Biochemist: This site on a CAP domain-containing protein from an Acidobacteriota bacterium sets arginines beside aromatic rings and a strand edge, so a binder must deal with charge, grease and backbone hydrogen bonds together.

The target is: MRIVSLLGLILGTFFSSNLGLPAGPPDPSAVEKAVHAKINAYRLENGLDRLRWDERLAEQARSHSRRMARREVPFGHSGFRERVRATGVKFSASAENVGENQGYDDPVAQAVEGWLNSKGHRENIEGRYNLTGVGVARTRDGTFYFTQIFMLTRPSE

The starting nanobody is: QVQLVETGGGLVQPGGSLKLSCAASGSIYPIDEMGWYRQAPGKQRELVATMDSGGVTKSEDSVKGRFTISRDNAKNTVYLQMNSLKPEDTAVYYCNAWVFGTPAIEYWGQGTQVTVSS

Predicted complex (target, then binder):
């Protein structure tokens, strides 16, 4: 058992334990970035341009995922037009994917694969967009809620 | 990818009429709602009129009785008949379309200028 301690003492080490590295289920912000990376890897493999992360989209996506996790709104796209307009981004097209999962070893892979195996969700992922944001929330029982917003903006944006 | 293209804008005298048209070409989903917004210089974009696929309309009070929205669902095209035009109607008019549910998608056109001037 060396549990370890001591050093642990050292403890403090103060520092390996400070890193917030994934010793347990990943936190929502790490899951957001992992989804983004996996979507862009898919897009590049399919000859599509990478999507740029935009925090305005991510904040709206995150808010929706939190509201679904808190059961303040049903799972789905309720309020979509309000969310995308609330970003303040001028866009010619915007789309949204939502997902939920629980109990998977890799919730990111499951969410993205689930979207890619759904024609409508896959078409959003493959769409002509230049901006995106991902928002994730997790419930106490370990359910993840995912929202991804996509936008095509005009060149001055 | 769907593209909205507005036509029918231009210069018109007060009291005149224009008909705007907007086609949502390339959509693989039924368009659930189409409509028109406008933005005058220095102002925010505001609703003018919308129509859903069932023919239900909504319009801004300042245009009721003067503007009529119509739709051809088979062509994914929306029209705005604008009568009794006033200088206050001067703006860029934007087409809007969106698809409810899955997928959830909203589109905006690039806009067409309407200028009402003597």
């Amino acid at each position: 058992m060396r549990i370890v301690s001591l050093l642990g003492l050292i403890l403090g080490t103060f520092f390996s334990s400070n890193l917030g590295l994934p010793a347990g289920p990943p936190d929502p912000s790490a899951v957001e970035k992992a989804v983004h990376a996996k979507i862009n890897a898919y897009r590049l493999e399919n000859g599509l341009d990478r999507l740029r992360w935009d925090e305005r989209l991510a904040e709206q996506a995150r808010s929706h995922s939190r509201r679904m996790a808190r059961r303040e709104v049903p799972f789905g796209h309720s309020g979509f037009r309000e969310r995308v307009r609330a970003t303040g981004v001028k866009f010619s097209a915007s789309a949204e994917n939502v997902g939920e999962n629980q109990g998977y070893d890799d919730p990111v892979a499951q969410a993205v694969e689930g979207w890619l195996n759904s024609k409508g969700h896959r078409e959003n992922i493959e769409g002509r967009y230049n901006l995106t944001g991902v928002g994730v929330a997790r419930t106490r029982d370990g359910t993840f809620y995912f929202t991804q917003i996509f936008m095509l903006t005009r060149p001055s944006e | 990818q769907v593209q909205l293209v507005e036509t029918g804008g231009g210069l018109v005298q007060p009291g005149g009429s224009l008909k705007l048209s907007c086609a949502a070409s390339g959509s693989i989903y039924p368009i659930d709602e189409m409509g028109w917004y406008r933005q005058a210089p220095g102002k925010q974009r505001e609703l003018v009129a919308t129509m859903d696929s069932g023919g239900v309309t909504k319009s801004e009070d300042s245009v009721k009785g003067r503007f009529t929205i119509s739709r051809d669902n088979a062509k994914n095209t929306v029209y705005l008949q604008m009568n009794s035009l006033k200088p206050e109607d001067t703006a860029v008019y934007y087409c809007n379309a969106w698809v409810f549910g899955t997928p959830a998608i909203e589109y905006w056109g690039q806009g067409t200028q309407v200028t009402v001037s003597s």

How do they meet?

Structural biologist: Every structure and effect on binding here comes from computation, not experiment. Numbering is sequential along each chain, without an antibody scheme. The binder's A104, E106 and W108, running from CDR3 into the framework, pair their backbones with target E96, S94 and S92, while CDR1 reaches target E123. Each variant is made from, and compared with, the incumbent, the best design so far.

Biochemist: Should W to F at position 98 and I to S at position 105 go into affinity maturation?

Structural biologist: Yes; they are predicted to boost binding, and this variant becomes the incumbent. Both smaller side chains keep their partners: target F80 and R81 for position 98, target A95 for 105. Binder Q1, Y37 and P103 gain contacts, so the interface may settle more closely, though neither edit can be credited alone.

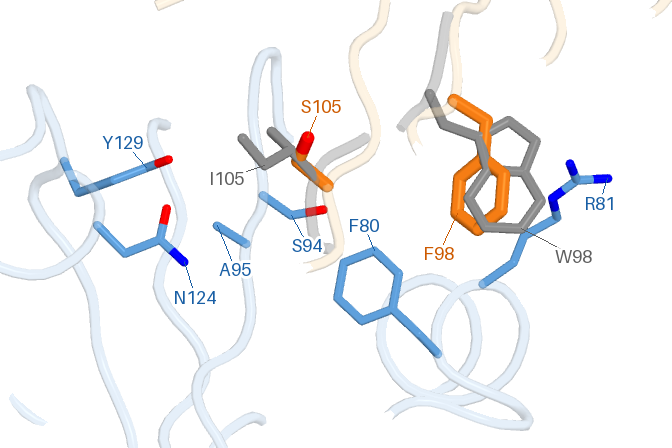
W to F at position 98 and I to S at position 105 near target F80, R81 and A95, with old side chains gray, new ones orange and target residues blue. Only one of the repeated predictions is pictured each time, with dashes for its possible hydrogen bonds; some don't hold up in repeat predictions, and the text doesn't count them.

Biochemist: Is the effect of I to S at position 28, Y to F at position 29 and D to N at position 32 positive, negative or null?

Structural biologist: Null for predicted affinity, so the incumbent stays. Losing its hydroxyl, binder residue 29 gives up a hydrogen bond to target E123 and rests against G120. Binder S28 takes over that bond, plausibly an even trade. Position 32 has no steady contact either way.

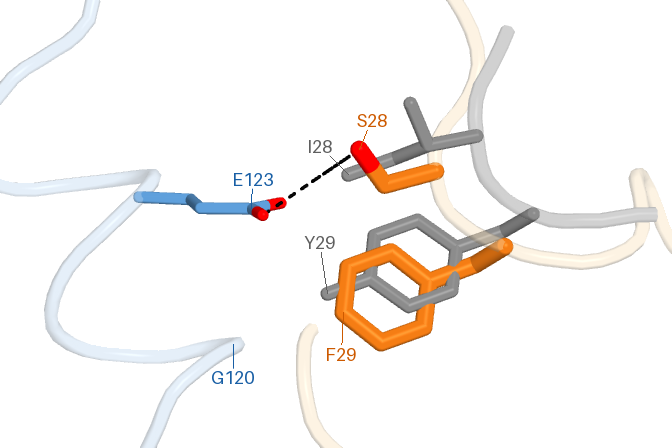
I to S at position 28 and Y to F at position 29, near target G120 and E123.

Biochemist: Characterise Y to F at position 29, F to W at position 98 and S to I at position 105.

Structural biologist: Unfavourable: modelled binding suffers, and the variant is dropped. The larger CDR3 residues return to the same partners, but binder E106 loses a backbone hydrogen bond to target S94, and binder F29 cannot hydrogen-bond to target E123. That fits a preference for the smaller pair.

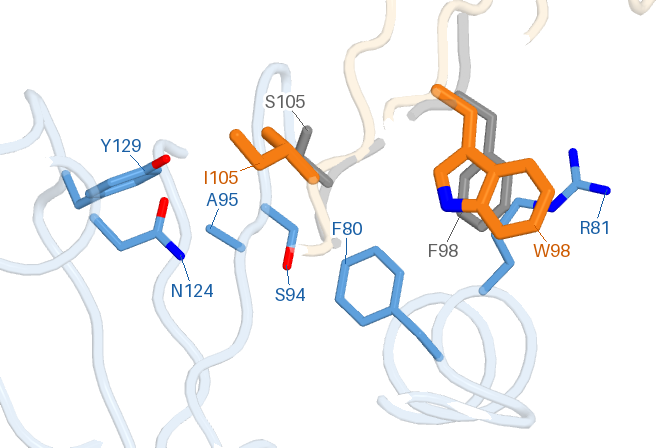
F to W at position 98 and S to I at position 105, near target F80, R81 and A95.

Biochemist: Should we adopt T to A at position 102, S to R at position 105 and E to Y at position 106?

Structural biologist: No; they are predicted to undermine binding severely. Binder R105 gains a salt bridge to target E123 and hydrogen bonds to G120 and N124, while position 102 stays marginal. But binder Y106, though lying against target R81, V84 and F91, forfeits glutamate's salt bridge to R85, which also loses binder Y37. Leaving that arginine unpaired probably outweighs the gains.

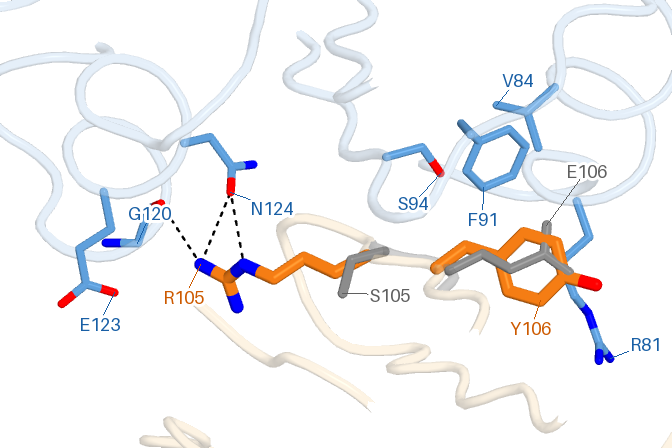
S to R at position 105 and E to Y at position 106, near target R81, F91 and E123.

Biochemist: Which way does affinity move with F to Q at position 98, G to Y at position 101 and P to K at position 103?

Structural biologist: Sharply down in the prediction, so the incumbent stands. Previously, binder F98 lay against target F80 and R81, and binder P103 against target G120 and N124. The variant cannot be placed reliably, so blaming lost packing or a distorted loop is conjecture.

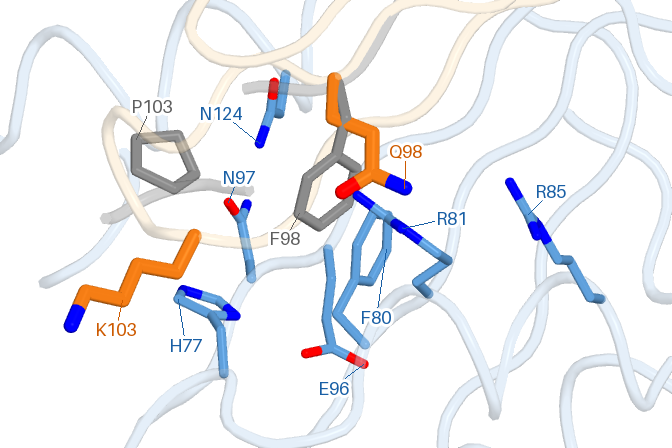
F to Q at position 98 and P to K at position 103, laid onto the incumbent's pose near target F80, R81 and N124.

Biochemist: How would you describe Y to F at position 29, T to R at position 102 and Y to I at position 107?

Structural biologist: Unfavourable: computed binding weakens, and none is kept. Binder R102 only grazes target H77, and isoleucine replaces tyrosine against target A93. Hydrogen bonds from position 29 to target E123 and from the backbone of 106 to target S94 disappear, which may explain the decline.

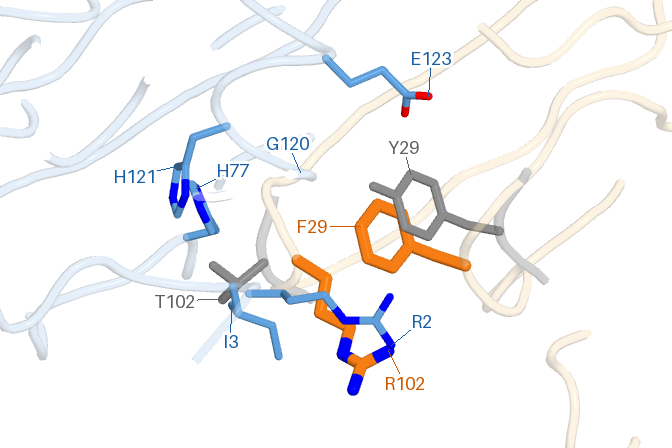
Y to F at position 29 and T to R at position 102, near target H77, G120 and E123.

Biochemist: Do F to E at position 98 and E to T at position 106 belong in maturation?

Structural biologist: No; predicted binding falls steeply. Binder E98 forms a salt bridge with target R81, but the ring that covered target F80 is gone. Binder T106 keeps the strand pairing, yet cannot balance target R85's charge, and binder Y37 again loses that arginine. Relocating the acid apparently does not compensate.

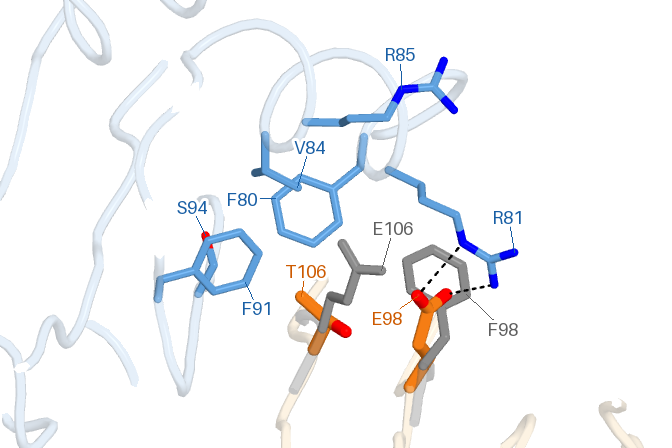
F to E at position 98 and E to T at position 106, near target F80, R81 and R85.

Biochemist: Positive, negative or null for F to V at position 100, T to V at position 102 and P to A at position 103?

Structural biologist: Positive for modelled affinity, giving a new incumbent. Positions 100 and 102 were peripheral. Now binder V100 sits against target H77, and the backbone of binder V102 hydrogen-bonds to target H77 and H121. Residue 103 shifts from target G120 and N124 to H121, and binder E106 adds a salt bridge to target R81. Together, the edits seem to seat the loop against the histidines.

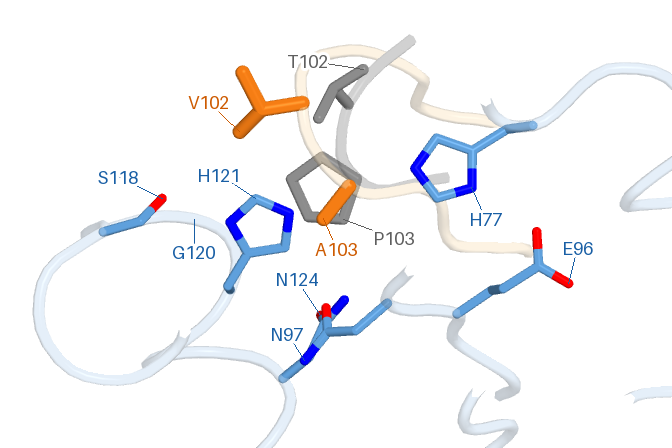
T to V at position 102 and P to A at position 103, near target H77 and H121.

Biochemist: Characterise G to S at position 101, A to S at position 104 and Y to H at position 107.

Structural biologist: Unfavourable: predicted binding suffers, so we discard them. Position 101 still just brushes target H77, and binder S104 keeps alanine's contacts, though it brings a hydroxyl near the nonpolar target F80. Binder H107 largely loses tyrosine's hold on target A93, and binder V100 leaves target H77. Looser packing is the likely cost.

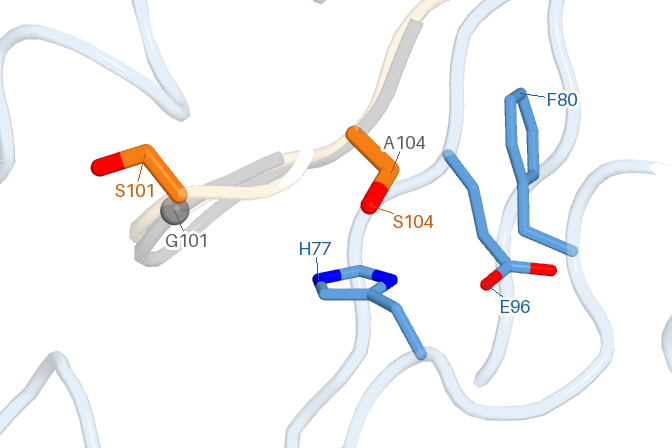
G to S at position 101 and A to S at position 104, near target H77, F80 and E96.

Biochemist: Should Y to F at position 29 and D to S at position 52 go forward?

Structural biologist: Optional; computed binding seems unaffected, and the incumbent remains. Either ring at 29 now rests on target G120, suggesting the hydroxyl is dispensable here. Position 52 makes no lasting contact before or after.

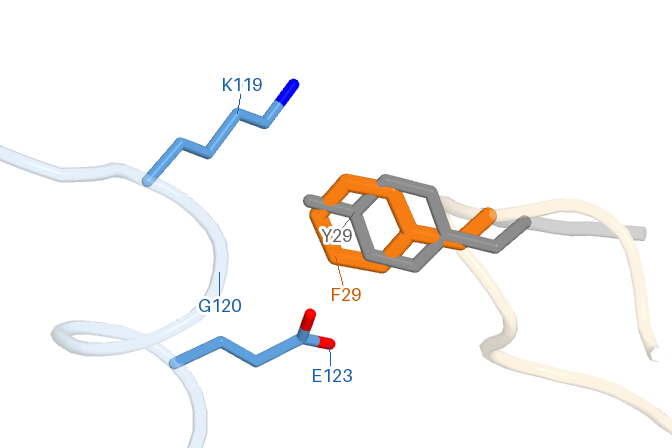
Y to F at position 29, near target K119, G120 and E123.

Biochemist: What sign has the effect of N to D at position 96 with V to E at position 102?

Structural biologist: Null in the prediction, so neither is retained. Position 96 turns its hydrogen bond with target R81 into a salt bridge, and binder E102 keeps the histidine contacts while bonding to target S118. The cost of desolvating two acids, or binder Y37's lost bond to target R85, may cancel those gains.

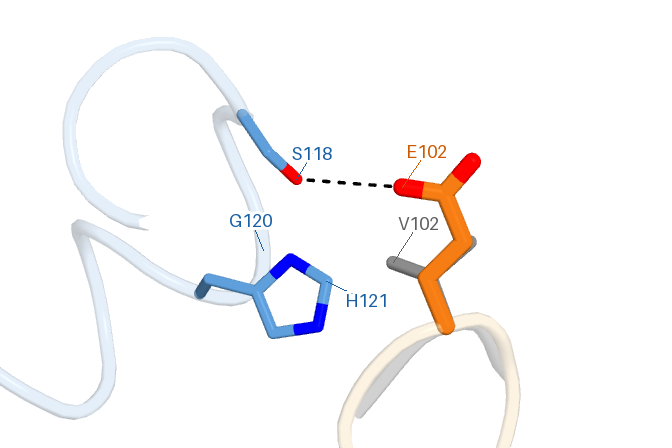
V to E at position 102, near target S118, G120 and H121.

Biochemist: How does binding respond to G to A at position 101, A to V at position 104 and E to D at position 106?

Structural biologist: Very unfavourably, as modelled, and the incumbent holds. No trustworthy arrangement emerges, so only the old contacts offer clues. Valine might crowd alanine's place against target H77 and F80, and aspartate might be too short to reach target R81 and R85.

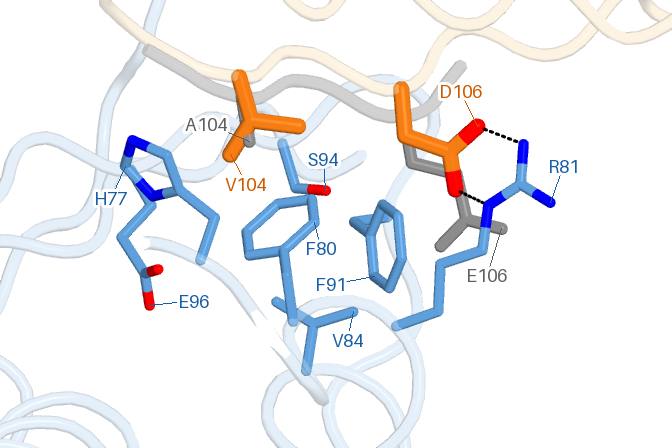
A to V at position 104 and E to D at position 106, near target H77, F80 and R81.

Biochemist: Should maturation include I to S at position 28, Y to F at position 29 and S to R at position 53?

Structural biologist: Yes; binding is expected to improve, and this becomes the incumbent. Position 28 exchanges packing on target E123 for a hydrogen bond, and the ring at 29 adds target K119 to G120. Position 53 still has no stable partner. Since the same CDR1 pair appeared in a neutral variant earlier, the contacts do not fully explain the gain.

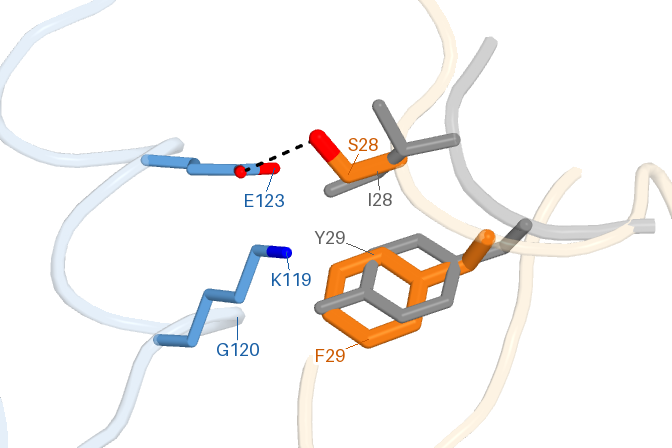
I to S at position 28 and Y to F at position 29, near target K119, G120 and E123.

Biochemist: Are S to R at position 28, F to Y at position 98 and V to P at position 102 positive, negative or null together?

Structural biologist: Negative for predicted affinity; they are left out. Binder R28 loses the hydrogen bond to target E123 and approaches target K119, probably meeting repulsion. Binder Y98 preserves the ring contacts, while proline keeps the backbone bonds but loses valine's packing on target H121.

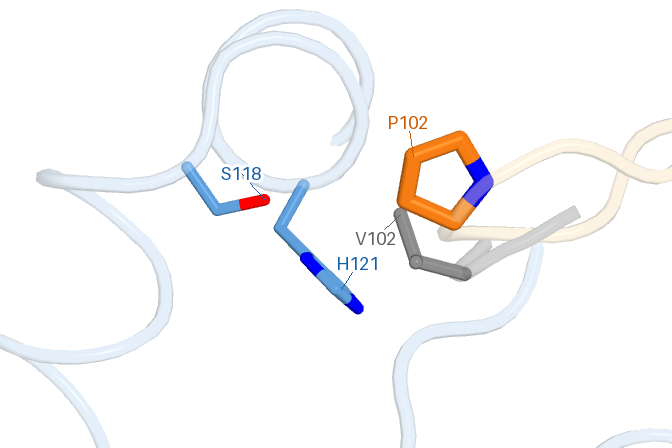
V to P at position 102, near target S118 and H121.

Biochemist: Characterise S to N at position 28, N to H at position 96 and S to G at position 105.

Structural biologist: Strongly unfavourable for computed binding, so the incumbent is unchanged. Binder N28 still bonds to target E123, and position 96 merely skims target R81 either way. Glycine at 105 surrenders most contact with target A95, and its flexibility may loosen the paired strand, though that edit is not isolated.

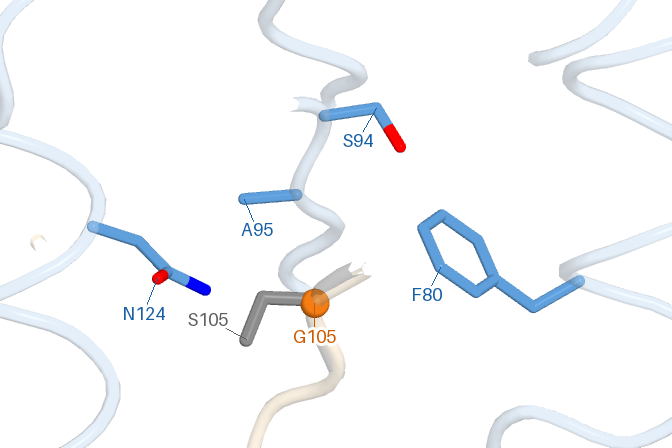
S to G at position 105, near target F80, S94 and A95.

Biochemist: Which design is best overall?

Structural biologist: The one carrying S28, F29, R53, F98, V100, V102, A103 and S105. It is predicted to bind far better than the start, with a confidently modelled interface.

Its sequence is: QVQLVETGGGLVQPGGSLKLSCAASGSSFPIDEMGWYRQAPGKQRELVATMDRGGVTKSEDSVKGRFTISRDNAKNTVYLQMNSLKPEDTAVYYCNAFVVGVAASEYWGQGTQVTVSS

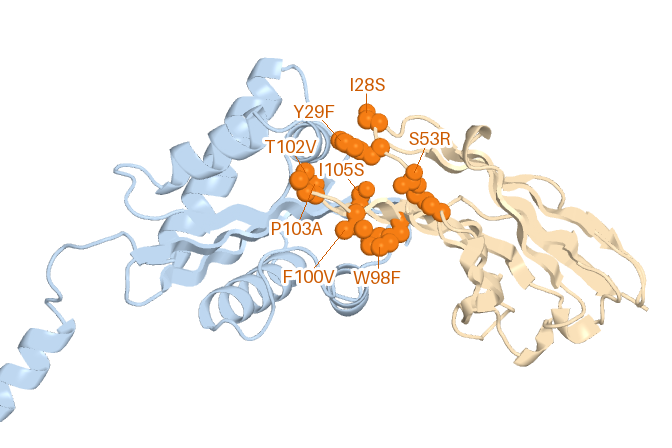
The whole final complex, target pale blue and binder pale orange, with side chains that differ from the start as orange spheres.

Biochemist: So what does this target want?

Structural biologist: The predictions favour a binder strand paired along target S92 to E96, with alanine at 104, serine at 105, glutamate at 106 and aromatics at 107 and 108. That glutamate answers target R85, and every variant replacing it fares far worse, although always with other edits. They also favour phenylalanine at 98 against target F80 and R81, compact nonpolar residues at 100, 102 and 103 beside the target's histidines and, less certainly, a hydrogen-bond donor at 28 with a ring at 29. They argue against glycine at 105, losing the ring at 98, and positive charge near target K119. Extra salt bridges appear to buy little when existing packing and bonds are sacrificed.